Client: My target is a GIY-YIG nuclease family protein from Pseudomonadota: MTDWQQPWFVYLLECTSGRIYTGVTPVVDRRITQHVKGRGALFTKINRPTRLLAAKPFASQHEAMKIEKQVKKAGAVEKRTLAAIWASQHPLSPDAQALFNS

The starting binder is a nanobody: QLQLVESGGGLVQPGGSLRLSCEASGSISGIRYMAWYRQAPGKQRELVAWISISGSTLYADSVKGRFTISRDNAKNTVYLQMNSLRPEDTAIYYCAARRWIGLRDYYHWGKGTPVTVSS

In silico complex, binder last:
């Protein structure tokens, strides 16, 4: 157990099927790399991820997991609207987007 | 090796202001974010403010509206502007940076700079 708290991200990936994967991670770039290499979730093994739509930081894993749960219940249109809002507030790193093209 | 050096701590009266600085030097490539943490005696180290390489920020609820994190990319320096200070802000403030290189995930910490808010 560490004696400090690290931020966790709720992130949304667009996949080749047009479907959206929602996840949580403390390290966005590493998690994207796992998904792209087919070592992520079953969903993204079947539905290959093509880009990062958004990643929003939260102060704790517990908070991020709570938000992830809410986002997963949303329909595709609502997820894309939320992703646009989050991306405007939390600009995405060009390095993270580049992981999908290598 | 990445090194983080804090400055700007001290003694201040309630309602006062301080500006903390943290300069990163050495192996600065791969930094994903920088942050300020604080630790009061007998308490766990807590996140105060966080800033990503793309400029995204996050604040602890206890400091929102009073503290502002910013960075100067040209100087590899992050700042914490602390306004309307309260006695409960008394702590050692630590600069932190997170680097990711390959599969390895590194946290780097400064030595800390003490802040005392007292009459």
């Amino acid at each position: 157990m560490t004696d400090w708290q690290q931020p966790w991200f709720v992130y949304l990936l667009e996949c080749t099927s047009g479907r959206i994967y929602t996840g949580v991670t403390p390290v966005v770039d590493r998690r994207i790399t796992q998904h792209v290499k087919g070592r992520g979730a079953l969903f993204t093994k079947i539905n290959r991820p093509t880009r990062l739509l958004a990643a929003k930081p939260f102060a704790s894993q517990h908070e991020a997991m709570k938000i992830e749960k809410q986002v997963k219940k949303a329909g595709a249109v609502e997820k894309r609207t939320l992703a646009a809002i989050w991306a405007s507030q939390h600009p995405l790193s060009p390095d993270a987007q580049a992981l999908f093209n290598s | 090796q990445l090194q983080l050096v804090e400055s700007g701590g001290g003694l201040v009266q309630p309602g006062g202001s301080l500006r903390l600085s943290c300069e990163a030097s050495g192996s600065i490539s791969g930094i994903r974010y920088m942050a300020w943490y604080r630790q009061a005696p007998g308490k766990q180290r807590e996140l105060v403010a966080w800033i990503s390489i793309s400029g995204s920020t996050l604040y602890a609820d206890s400091v929102k509206g009073r503290f502002t994190i910013s960075r100067d990319n040209a100087k590899n320096t992050v700042y914490l502007q602390m306004n309307s200070l309260r006695p409960e802000d008394t702590a050692i403030y630590y600069c932190a940076a997170r680097r990711w290189i390959g599969l390895r995930d590194y946290y780097h910490w400064g030595k800390g700079t003490p802040v005392t808010v007292s009459s």

How does it sit?

Consultant: Every structure and outcome here is computed, not measured. Numbering runs sequentially along each chain, without an antibody scheme.

The nanobody's framework residues Tyr37, Arg45 and Trp109 gather around target Trp4. In CDR2, Trp50 and Leu58 cover target Pro7, Phe9, Pro57 and Phe58. CDR1 meets acidic side chains, while CDR3 reaches target Gln6 and Pro26 through Arg30.

Client: What happens with arginine 32 to lysine, tryptophan 100 to tyrosine and tyrosine 107 to tryptophan in the nanobody?

Consultant: The modelled interaction gets stronger, making this the best design so far. Lys32 preserves salt bridges to target Asp29 and Asp95, while the smaller Tyr100 keeps target Val27 but loses Asp29 and Arg30. Trp107 trades a hydrogen bond to target Gln6 for packing against Trp4, Gln6 and Pro7. Its broader ring may help, but no replacement is isolated.

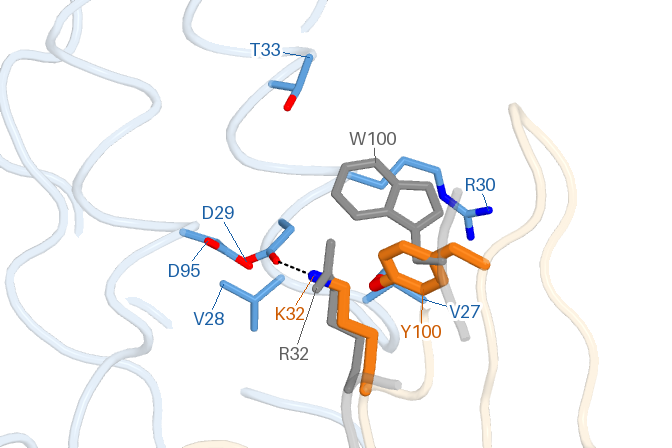
Tryptophan 100 to tyrosine and arginine 32 to lysine, old side chains gray and new orange, with target Val27, Asp29 and Asp95 in blue. Dashes in these pictures mark polar contacts in a single prediction; some don't hold up in repeat predictions, and the text doesn't count them.

Client: From there, threonine 57 to glutamine and tyrosine 100 to phenylalanine?

Consultant: The pair is predicted to be tolerated, without gain, and is not kept. Position 57 still only grazes target Pro57 and His90. Phe100 retains target Val27, suggesting the hydroxyl is dispensable in this setting.

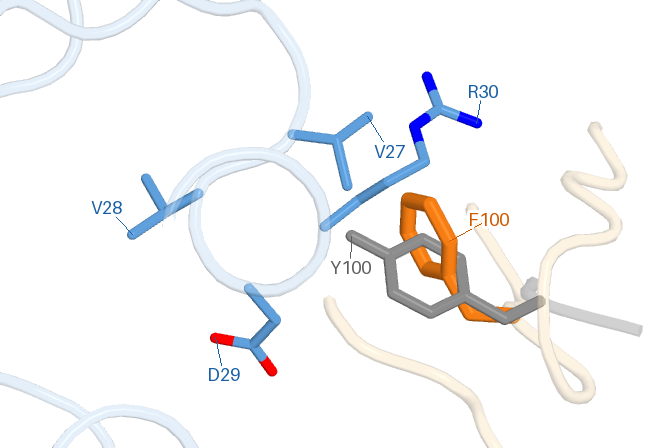
Tyrosine 100 to phenylalanine, near target Val27 and Asp29.

Client: Tyrosine 33 to proline, leucine 58 to glycine and leucine 103 to phenylalanine?

Consultant: This mutant comes out far behind in the prediction, with no reliable placement. Glycine removes the side chain covering target Pro7, Pro57 and Phe58, and proline may distort CDR1.

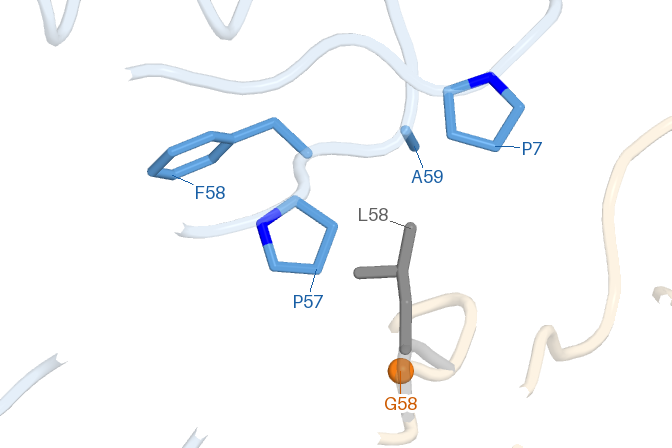
Leucine 58 to glycine, overlaid on the earlier pose beside target Pro7, Pro57 and Phe58.

Client: How about serine 54 to tyrosine, aspartate 105 to glutamine and tryptophan 107 to valine?

Consultant: Predicted binding is about level, so the best design so far stands. The pose shifts, and Tyr54 lies along target Pro91, Ser93 and Pro94. That may offset Gln105 losing the salt bridge to target Arg30, and Val107 leaving target Trp4, Gln6 and Pro7 for Asp3.

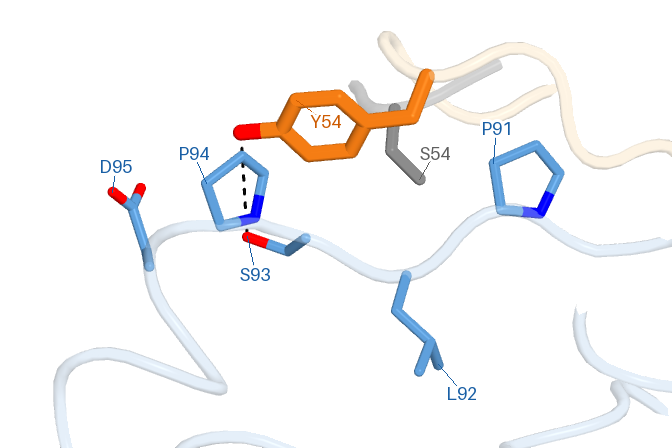
Serine 54 to tyrosine, beside target Pro91, Ser93 and Pro94.

Client: Tyrosine 33 to leucine, threonine 57 to asparagine and tyrosine 100 to arginine?

Consultant: These are expected to reduce affinity sharply, and no dependable pose emerges. Arginine replaces a ring resting on target Val27 and could bring positive charge near target Arg30, though the other replacements may contribute.

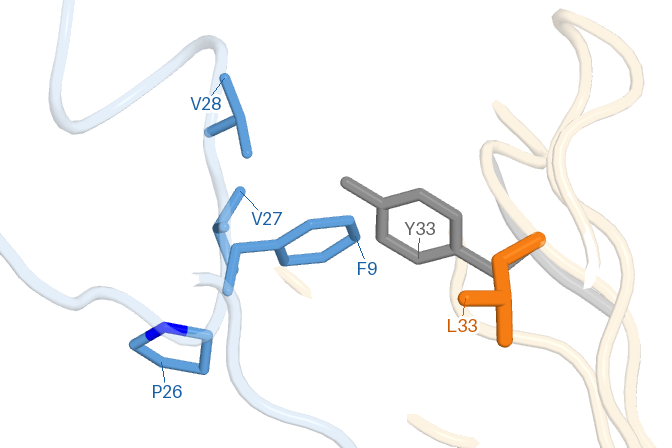
Tyrosine 33 to leucine, overlaid on the earlier pose near target Phe9 and Pro26.

Client: Tyrosine 33 to phenylalanine, leucine 58 to alanine and tyrosine 100 to histidine?

Consultant: The modelled interaction gets much weaker, and the placement is uncertain. Alanine is probably too short to cover target Pro7, Pro57 and Phe58, and histidine offers target Val27 a more polar partner.

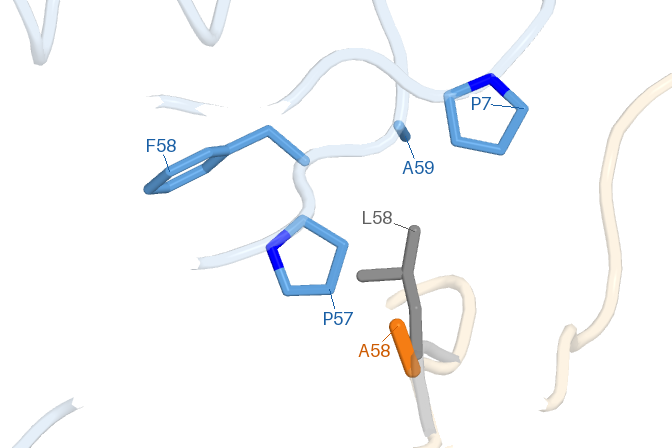
Leucine 58 to alanine, overlaid on the earlier pose beside target Pro7 and Pro57.

Client: What of lysine 32 to asparagine, tryptophan 50 to valine and tyrosine 100 to arginine?

Consultant: Together they are predicted to be severely damaging, leaving no trustworthy pose. Neutral asparagine cannot form the salt bridges to target Asp29 and Asp95, and valine has little surface for target Pro7, Phe9 and Pro57. Either loss could matter, as could Arg100.

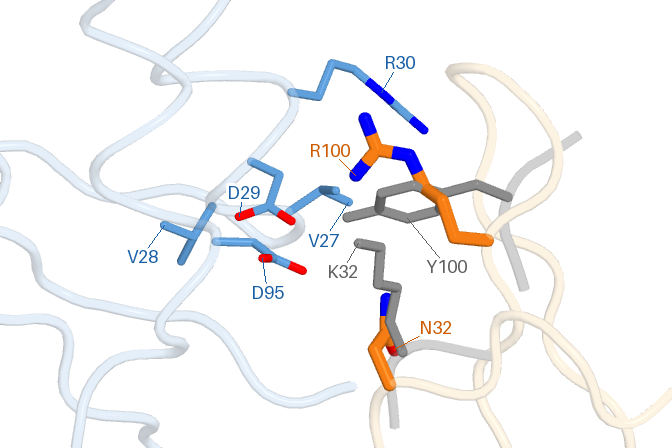
Tyrosine 100 to arginine and lysine 32 to asparagine, near target Val27, Asp29 and Asp95.

Client: Serine 54 to glycine, arginine 104 to leucine and tryptophan 107 to tyrosine?

Consultant: The prediction puts this mutant far behind, without a settled pose. Glycine lacks the hydroxyl that bonds to target Pro91's backbone, and tyrosine offers target Trp4 and Pro7 a smaller ring. Arg104 has no lasting contact to lose, but the cause remains unresolved.

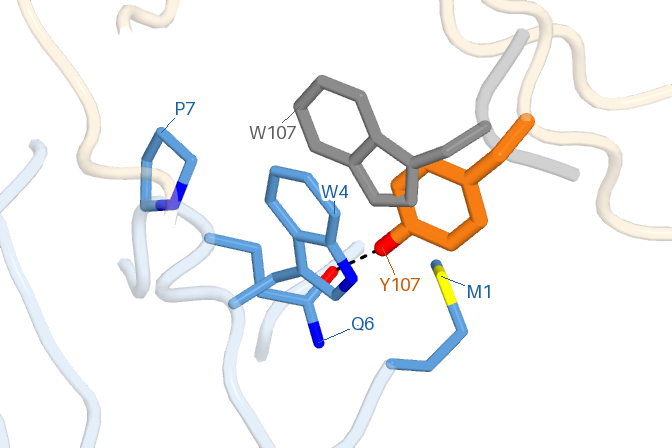
Tryptophan 107 to tyrosine, near target Trp4, Gln6 and Pro7.

Client: Tyrosine 33 to phenylalanine, serine 54 to methionine and arginine 98 to methionine?

Consultant: This is expected to enhance affinity and becomes the best design so far. Met54 exchanges a hydrogen bond for packing along target Pro91, Ser93 and Pro94. Met98 gives up a hydrogen bond to target Gln6 but removes a positive charge near target Arg30, plausibly easing repulsion. Phe33 makes no consistent contact.

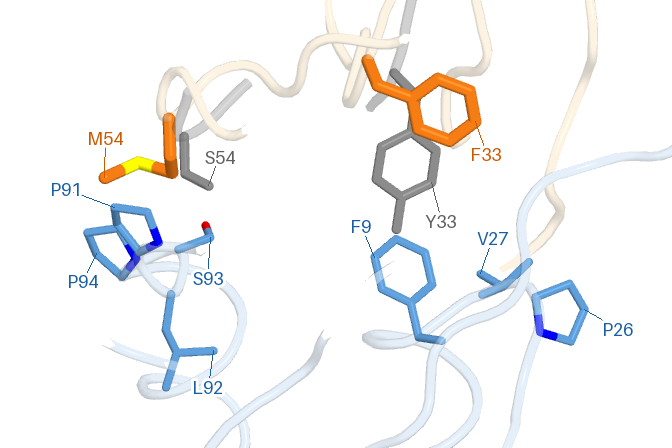
Serine 54 to methionine and tyrosine 33 to phenylalanine, with target Phe9, Pro91 and Pro94.

Client: Then phenylalanine 33 to tyrosine and threonine 57 to isoleucine?

Consultant: The mutant comes out ahead in the prediction, and both replacements carry forward. Tyr33 now rests against target Phe9, while Ile57, like threonine, only brushes target His90. The aromatic contact is a possible reason, though the two are not separated.

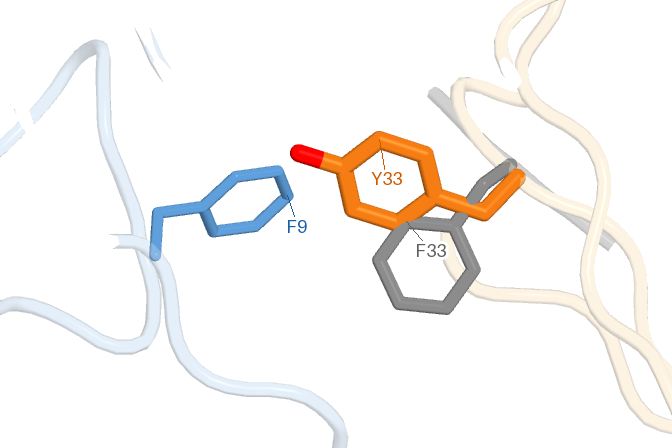
Phenylalanine 33 to tyrosine, beside target Phe9.

Client: Methionine 54 to serine, isoleucine 101 to leucine and tryptophan 107 to tyrosine?

Consultant: Predicted affinity falls steeply, with no clear docking position. Side chains shrink at two contact sites, against target Pro91 through Pro94 and against target Trp4, Gln6 and Pro7, but neither can be singled out.

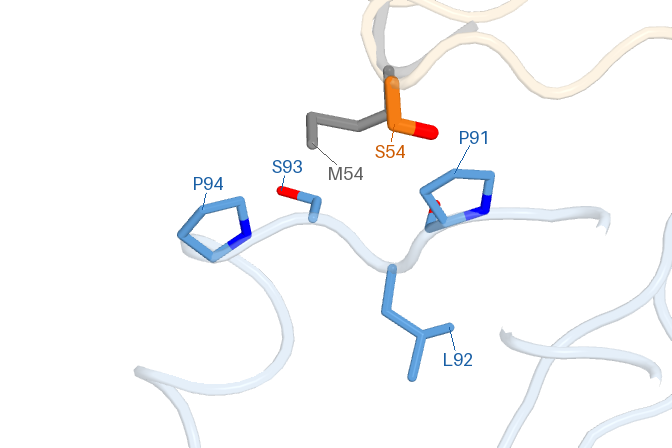
Methionine 54 to serine, overlaid on the earlier pose along target Pro91 through Pro94.

Client: And just methionine 54 to serine with isoleucine 101 to leucine?

Consultant: The modelled interaction is again far weaker than for the best design so far, and the pose unreliable, even with Trp107 retained. Ile101 has no regular target contact, so any role it plays may lie in shaping CDR3.

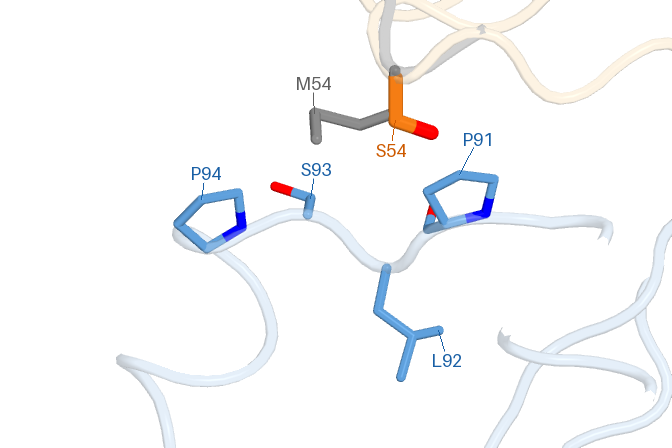
Methionine 54 to serine, overlaid on the earlier pose near target Pro91 and Ser93.

Client: Tyrosine 33 to phenylalanine and tyrosine 100 to phenylalanine?

Consultant: Removing both hydroxyls is predicted to be highly damaging, and no convincing pose remains. The tyrosines contact target Phe9, Val27 and Asp29. Each phenylalanine appears in an earlier mutant without evident harm, so the contacts do not readily explain this.

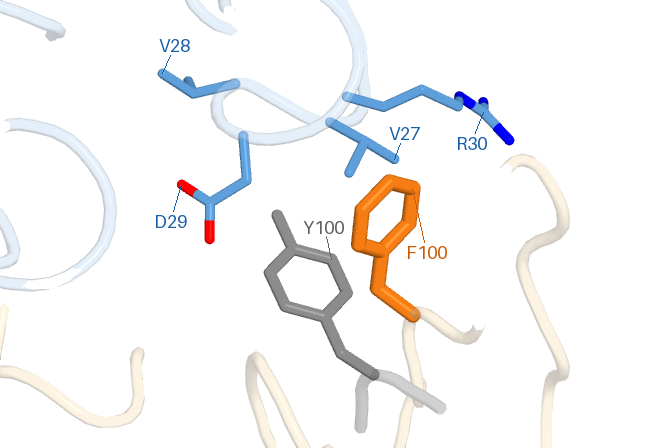
Tyrosine 100 to phenylalanine, beside target Val27 through Arg30.

Client: Methionine 54 to glutamine, arginine 104 to tyrosine and aspartate 105 to asparagine?

Consultant: They are expected to reduce affinity greatly, leaving the placement in doubt. Asn105 lacks the charge for the salt bridge to target Arg30, and polar glutamine may suit target Pro91 and Pro94 less than methionine does.

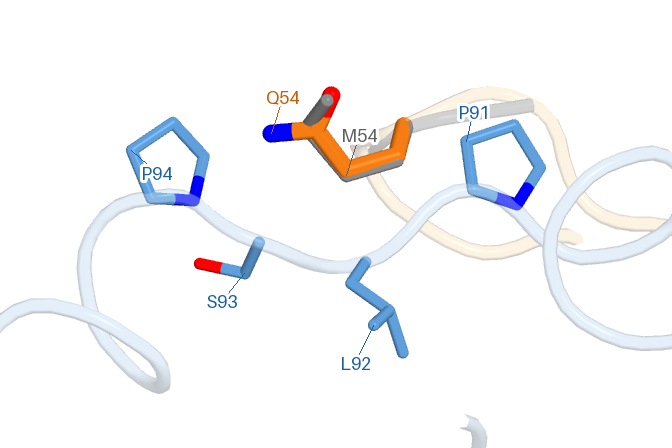
Methionine 54 to glutamine, overlaid on the earlier pose beside target Pro91 and Pro94.

Client: What about methionine 54 to serine with leucine 103 to glycine?

Consultant: This pair is predicted to be advantageous, giving a new best design so far. Ser54 packs less widely but regains its hydrogen bond to target Pro91's backbone. Gly103 gives up contact with target Thr33 and a hydrogen bond to Arg30, while the binder's Lys32 recovers its salt bridge to target Asp29. Glycine may let CDR3 settle differently. Serine evidently can fit at 54, which casts suspicion on Leu101 or its combination with serine earlier.

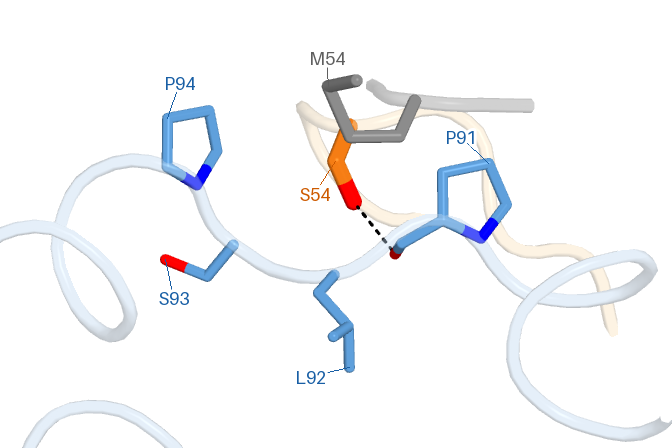
Methionine 54 to serine, beside target Pro91 through Pro94.

Client: Serine 56 to histidine, leucine 58 to valine and glycine 103 to tryptophan?

Consultant: That mutant lands far behind in the prediction and cannot be placed reliably. Histidine may disrupt serine's hydrogen bond to target His90, valine has less reach toward target Pro57 and Phe58, and tryptophan could crowd target Arg30.

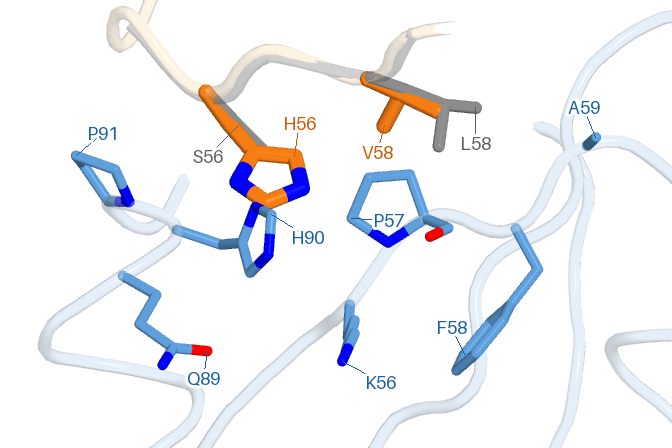
Leucine 58 to valine and serine 56 to histidine, overlaid on the earlier pose near target Pro57, Phe58 and His90.

Client: Leucine 58 to phenylalanine, tyrosine 100 to leucine and glycine 103 to alanine?

Consultant: The modelled interaction weakens drastically, with no well-defined pose. Phenylalanine may be too bulky for leucine's place against target Pro7, Pro57 and Phe58, and Leu100 removes the ring lying on target Asp29 and Arg30.

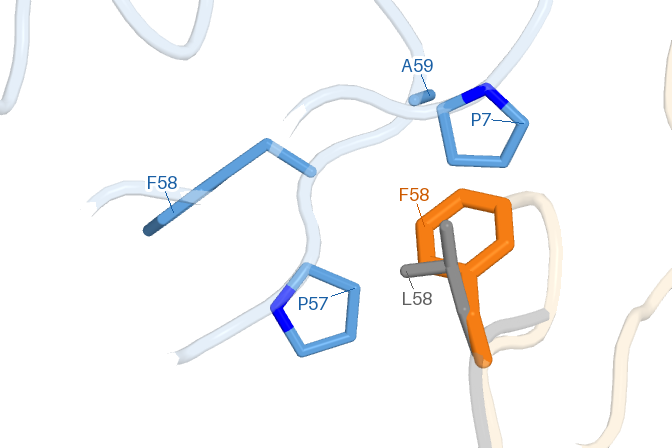
Leucine 58 to phenylalanine, overlaid on the earlier pose beside target Pro7 and Phe58.

Client: Which design is best overall?

Consultant: The one carrying Lys32, Ile57, Met98, Tyr100, Gly103 and Trp107. It comes out far ahead of the start in the prediction, with a confidently modelled interface: QLQLVESGGGLVQPGGSLRLSCEASGSISGIKYMAWYRQAPGKQRELVAWISISGSILYADSVKGRFTISRDNAKNTVYLQMNSLRPEDTAIYYCAAMRYIGGRDYWHWGKGTPVTVSS

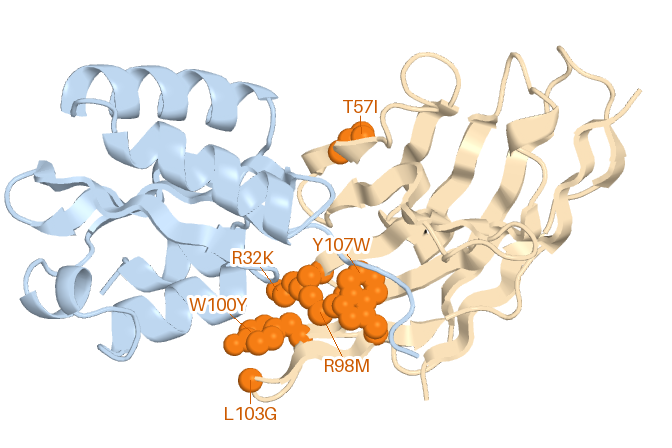
The final complex, target pale blue and binder pale orange, with side chains that differ from the start as orange spheres.

Client: So what does this target want from a binder?

Consultant: The predictions favor hydrophobic cover at two places: the binder's Tyr37, Trp107 and Trp109 around target Trp4, and its Tyr33, Trp50 and Leu58 across target Pro7, Phe9, Pro57 and Phe58. They also favor matched charges, with Lys32 facing target Asp29 and Asp95, Asp105 pairing with target Arg30, and neutral Met98 nearby. The binder's Tyr100 lays a ring against target Asp29 and Arg30, while its small Ser54 and Ser56 hydrogen-bond to target Pro91 and His90, although position 54 can accept methionine or tyrosine.

They argue against resizing the binder's Leu58, shrinking Trp50, neutralizing Lys32, disturbing Ile101 or putting a nonaromatic residue at 100. Each warning comes from mutants with several replacements, so the blame on any one position is an inference.